# Tuning a minibinder against 26S protease regulatory subunit 6A

The target is 26S protease regulatory subunit 6A from Trichinella pseudospiralis.

Target sequence, possibly a single domain: MQILKNVPNINFEELARCADDFNGAQCKAVVTEAGMIALRENKVQIAHEHFVAAILEIQADKKINSFLYA

Starting minibinder: PPPSSSSRVLRELAEFARKFQAKAPYLLELVKKLSEKEQEEWVRRIRKFLRENPDASFDEILDELVKVAKELIAAQPQ

Co-folded model of the target and the binder:
């Protein structure tokens, strides 16, 4: 069974941008965060909206750290 | 120019999603036992693990997801 076919709203263009904008550890963090979001929503599959939410969380965390230091 | 997005990174993400999906029913059973505050702590501990272990494999990350959830369940008052 192909997992990518089972996540119907995944925008692979956005995932590719994740690889360009984030290092490997950050990409792992995005996918892990998406999984945690899905589980807290009582879902067993990671949907596109979970990936989007995860990317926004990681980006916001980077901005918060920079803001708090300044 | 920065490294372009590659099929290798997408394959790694797909591999994680596949491995996650295999464990997801069990993880969900654990997460459902956690309160909202415990789920927030679960997320915080996992984020800390990822920062401290940037080279962790997907298998190690999935094992940590299970481990921390179990620790929080075990710490619940009787």
């Amino acid at each position: 069974m192909q997992i990518l076919k089972n996540v119907p709203n995944i925008n692979f263009e956005e995932l590719a941008r994740c690889a360009d904008d984030f290092n490997g550890a950050q990409c792992k963090a995005v996918v892990t965060e998406a999984g945690m979001i899905a589980l807290r929503e009582n879902k067993v599959q990671i949907a596109h909206e979970h990936f989007v939410a995860a990317i926004l969380e990681i980006q916001a965390d980077k901005k918060i750290n920079s803001f708090l230091y300044a | 120019p920065p490294p372009s997005s590659s099929s290798r990174v997408l394959r790694e993400l797909a591999e994680f999603a596949r491995k996650f999906q295999a464990k997801a029913p069990y993880l969900l059973e654990l997460v459902k036992k956690l309160s909202e505050k415990e789920q927030e702590e679960w997320v915080r501990r996992i984020r800390k693990f990822l920062r401290e272990n940037p080279d962790a494999s997907f298998d190690e990350i999935l094992d940590e997801l299970v481990k921390v959830a179990k620790e929080l369940i075990a710490a619940q008052p009787q």

Every structure and binding outcome here comes from prediction, and none has been measured.

## 1. R18Y

Each candidate is compared with the reference, the best design so far, initially the starting minibinder. Binder R18 rests against target I3. Does R18Y enhance affinity over the reference?

No, predicted affinity is comparable, so the reference stays. The tyrosine finds no steady partner, suggesting that the I3 contact matters little.

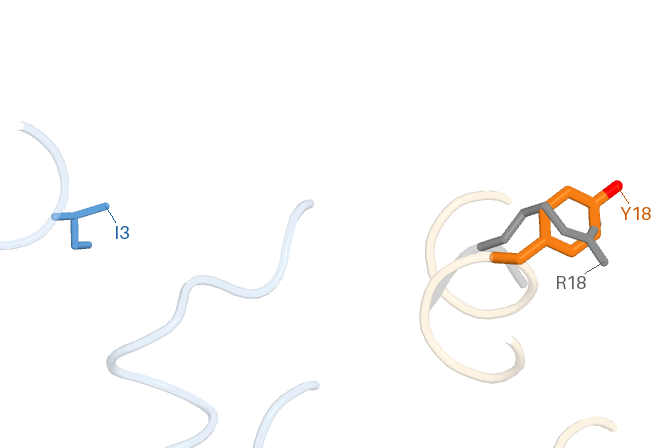
R18Y near target I3, with the old side chain gray, the new one orange and target residues blue. In every panel, a dashed line is a polar contact in that particular model; the text follows the consensus of the predictions, so the two can differ.

## 2. L13I

In the binder's first helix, L13 touches target L15 and V31. Should we expect L13I to keep, gain or lose binding?

It is predicted to keep it, and is not adopted. Isoleucine holds on to target V31 and trades L15 for F51, plausibly an even hydrophobic exchange.

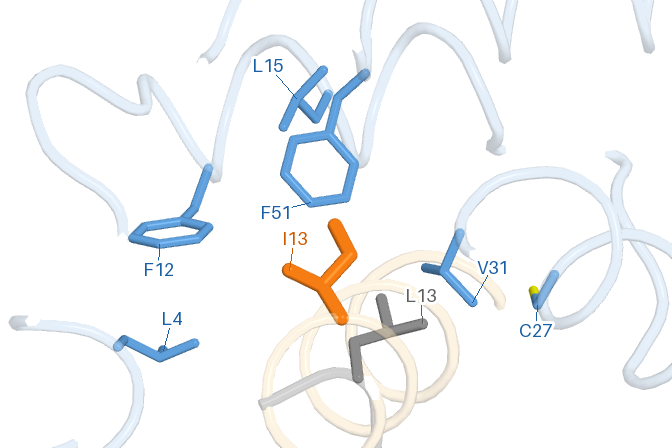
L13I among target L15, V31, F51 and their neighbors.

## 3. A14V

Next door, binder A14 meets target L4. Does A14V make this a weaker binder?

No, modelled binding is unchanged, and alanine stays. Valine makes no lasting contact and binder R18 leaves target I3, hinting that the target's N-terminal end contributes little.

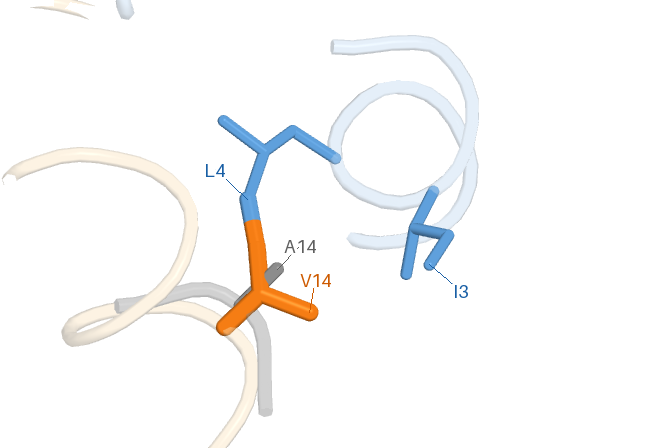
A14V beside target I3 and L4.

## 4. S5P

At the start of the first helix, binder S5 only grazes target D20. Does S5P raise affinity?

No, computed affinity is similar, and serine stays. Proline also just brushes D20, and is probably tolerated because a helix's first turn needs no backbone NH donor.

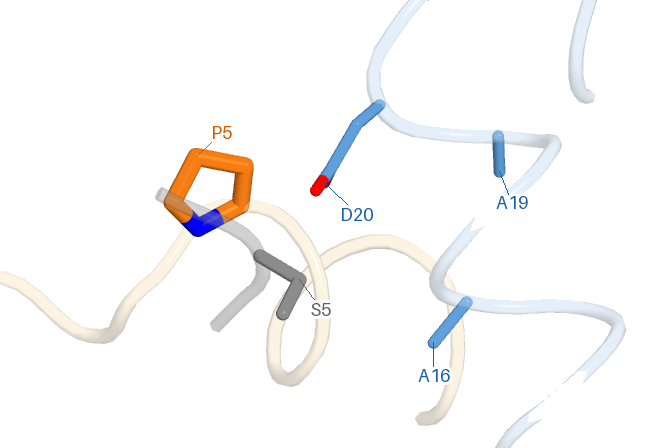
S5P near target A16, A19 and D20.

## 5. S4L

Binder S4 lies in a loop with no stable target contact. Will S4L keep, gain or lose binding?

It is expected to keep it, leaving the reference in place. Leucine finds nothing to bury itself against, and binder A14 loses target L4 at no apparent cost.

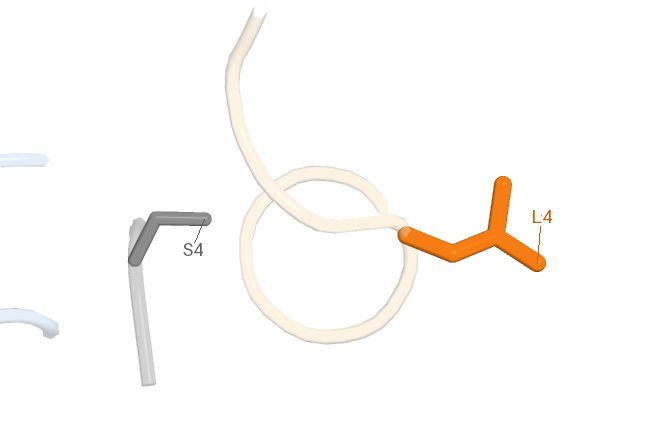
S4L, with the old binder laid onto the new pose and no target residue close enough to draw.

## 6. V31A

Late in the first helix, binder V31 leans on target L39. Does V31A weaken binding?

Yes, predicted binding is weaker, so valine stays. Alanine scarcely reaches L39, and binder Q39 loses its hydrogen bond and packing with target R40. Contacts appear elsewhere, but valine's bulk seems to support this patch in a way they cannot replace.

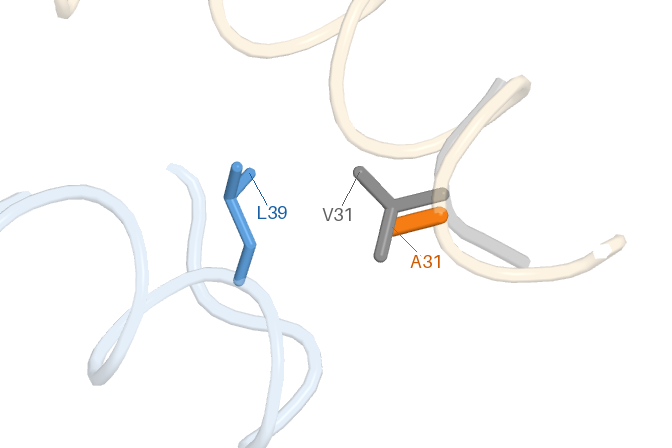
V31A facing target L39.

## 7. L50A

In the second helix, binder L50 covers target A29 and T32. Does L50A improve on the reference's affinity?

No, the two are modelled as comparable, and leucine stays. Alanine loses both contacts, while binder V9 gains target A16 and binder L10 gains target F12 and E13, which may compensate.

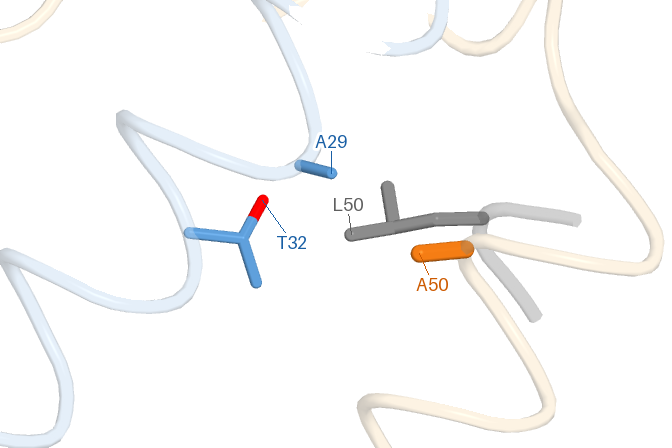
L50A opposite target A29 and T32.

## 8. F20P

Midway along the first helix, binder F20 nestles against target G35, L39 and I46. Is F20P likely to keep, gain or lose binding?

The prediction is that it keeps it, and the mutation is set aside. Proline makes no steady contact and the pose shifts. New hydrogen bonds, from binder S6 to target D20's backbone and binder P54's backbone to target K28, may offset the missing ring.

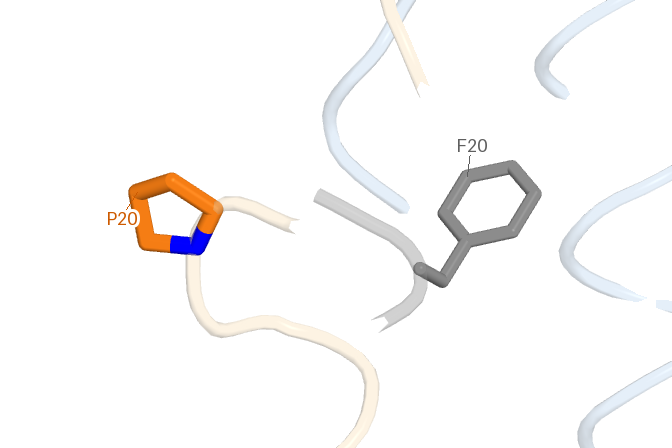
F20P, with the old binder laid onto the new pose and no target residue near enough to show.

## 9. V43Y

Binder V43, in the second helix, sits on target M36. Does V43Y make a weaker binder?

Yes, computed binding is weaker, and the candidate is dropped. Tyrosine keeps M36 and adds target R40, so the contacts don't explain the decline. The ring may simply be too bulky here.

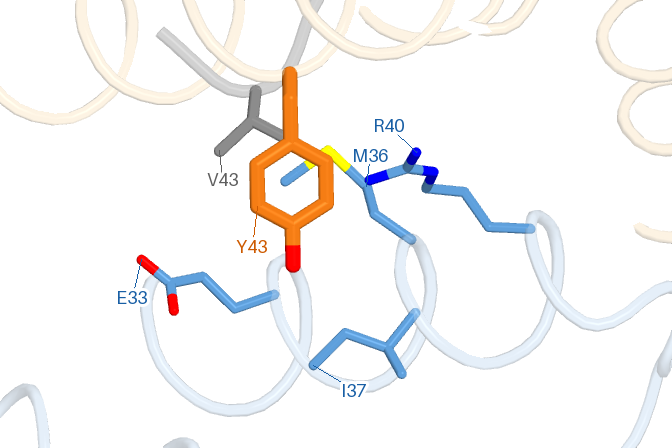
V43Y among target E33, M36, I37 and R40.

## 10. E40S

One turn earlier, binder E40 skims target R40. Does E40S enhance affinity?

No, predicted affinity is comparable, and glutamate stays. Serine touches R40 just as lightly, suggesting that the opposite charges contribute little as a pair.

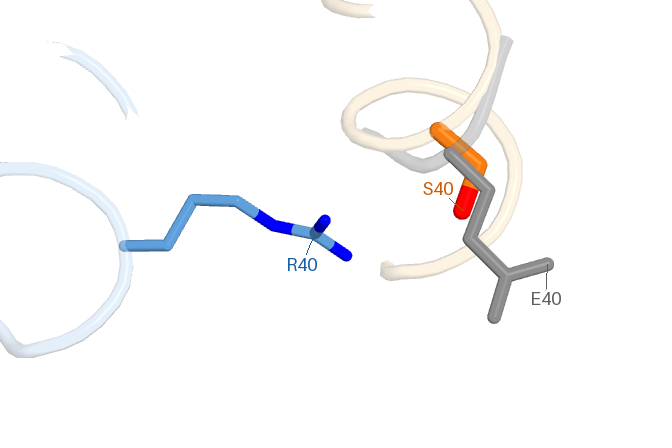
E40S next to target R40.

## 11. D55E

In the loop before the third helix, binder D55 hardly reaches target K28. Should D55E keep, gain or lose binding?

It is expected to keep it, so the reference holds. The longer acid still only brushes K28, with no salt bridge to offer a gain.

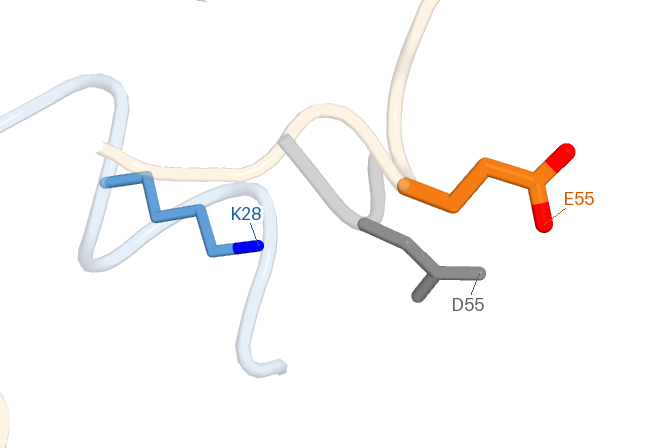
D55E near target K28.

## 12. A56E

In the same loop, the backbone of binder A56 hydrogen-bonds to target K28. Does A56E weaken binding?

No, modelled binding is unchanged, as is the reference. The hydrogen bond survives, presumably because it does not depend on the side chain.

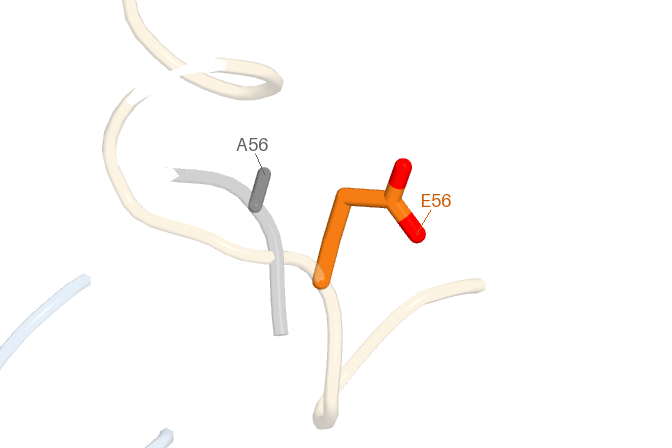
A56E, with no target residue close enough to draw.

## 13. Q21L

In the first helix, binder Q21 lightly touches target I3, N6, V44 and Q45. Does Q21L show enhanced affinity over the reference?

Yes, predicted affinity is enhanced, and this candidate becomes the reference. Leucine settles against target Q45, while binder S5 and R8 gain hydrogen bonds to the backbones of target D20 and F22, respectively. Some packing is lost elsewhere, but a nonpolar, helix-friendly side chain may seat the whole helix better.

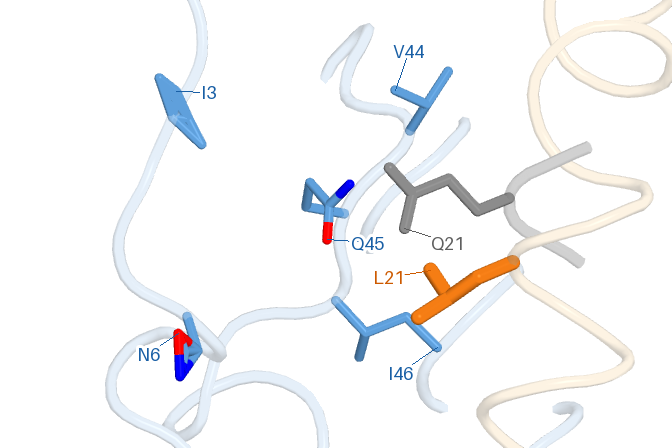
Q21L among target I3, N6, V44, Q45 and I46.

## 14. F16N

In the new reference, binder F16 lies against target C27, K28 and V31. Will F16N keep, gain or lose binding?

It is predicted to keep it, and is not carried forward. Asparagine retains only target V31, so this aromatic ring appears dispensable.

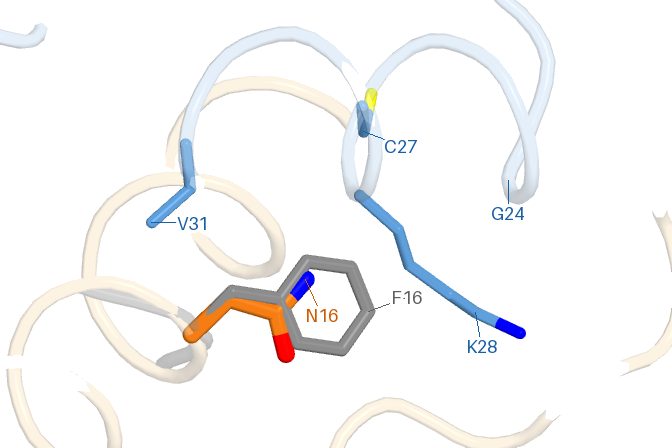
F16N beside target G24, C27, K28 and V31.

## 15. F20R

Binder F20 still rests on target G35, L39 and I46. Does F20R make this a weaker binder?

Yes, far weaker by prediction, so phenylalanine stays. Arginine finds no stable contact, the pose shifts, and binder S5 and R8 lose their hydrogen bonds to the target backbone. Since proline is tolerated in the earlier reference, the likely problem is a long, charged side chain at a hydrophobic patch, more than the ring's absence.

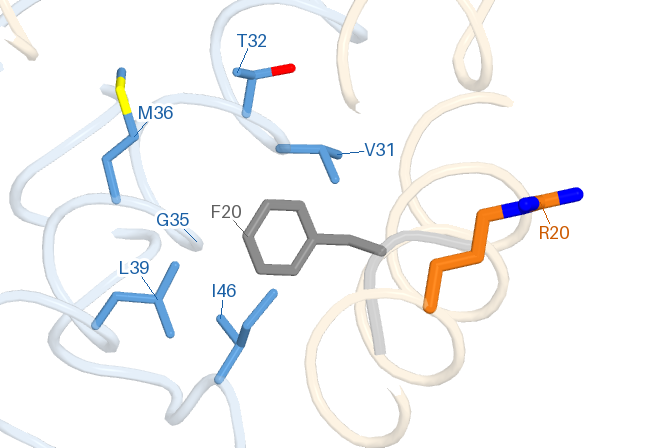
F20R with target G35, L39, I46 and nearby residues.

## 16. W42I

In the second helix, binder W42 presses on target M36. Does W42I raise affinity?

No, computed affinity is greatly diminished, and tryptophan stays. Isoleucine still touches M36, but first-helix contacts rearrange: binder R8 loses its bond to target F22, and binder E12 and L13 leave target C27. The large ring may brace the binder's helices in position.

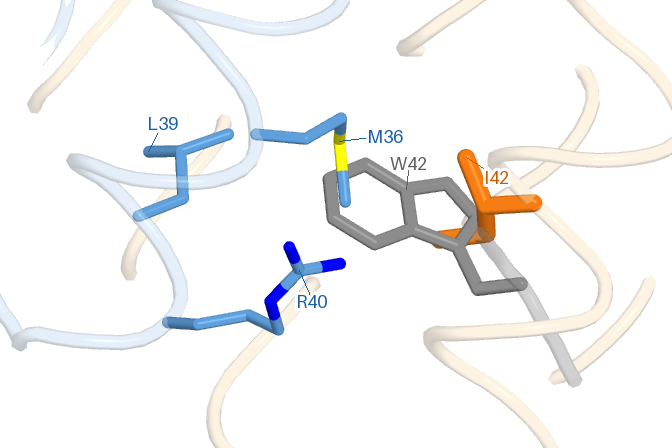
W42I facing target M36, L39 and R40.

## 17. L10A

Early in the first helix, binder L10 contacts target F12 and E13. Should we expect L10A to keep, gain or lose binding?

It is predicted to gain binding, and joins Q21L in the reference. Alanine keeps both partners, while binder S5 loses its bond to target D20's backbone. These contacts don't explain the gain, though a smaller side chain may let the helix fit more comfortably.

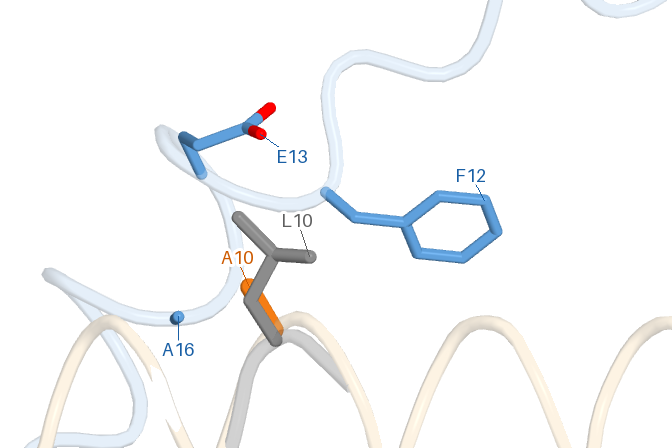
L10A against target F12, E13 and A16.

## What this target wants from a binder

The best design is L10A/Q21L, predicted to bind far better than the start, with a confidently modelled interface.

Final sequence: PPPSSSSRVARELAEFARKFLAKAPYLLELVKKLSEKEQEEWVRRIRKFLRENPDASFDEILDELVKVAKELIAAQPQ

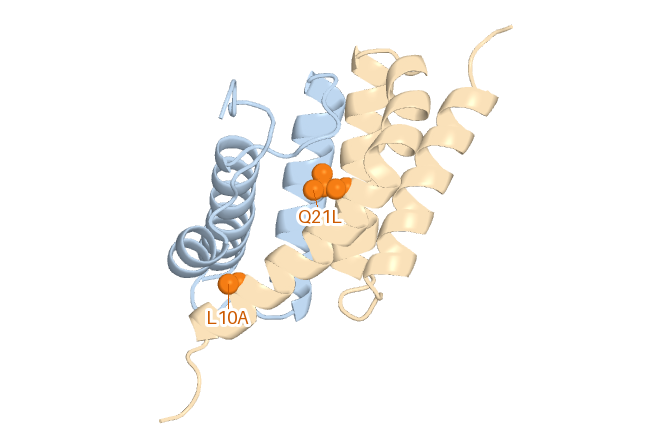
The final complex, with the target pale blue, the binder pale orange and the L10A/Q21L side chains as orange spheres.

The predictions favor a hydrophobic face over target G35, M36, L39 and I46. On the binder, that means a large aromatic at 42, valine at both 31 and 43, and phenylalanine at 20 to preserve this pose. They also favor leucine at binder position 21, against target Q45 and I46, and a small alanine at 10, against target F12 and E13.

Polar contacts surround this face in the final model. Binder R8 and Q39 hydrogen-bond to target F22's backbone and R40, respectively, and binder R47 forms salt bridges with target E33 and E57, though no candidate tests these directly.

The predictions argue against arginine at binder position 20, alanine at 31, isoleucine at 42 and tyrosine at 43. The loop and edge mutations tried make little difference, and even binder F16 and L50 tolerate smaller replacements, so touching the target does not by itself make a side chain essential.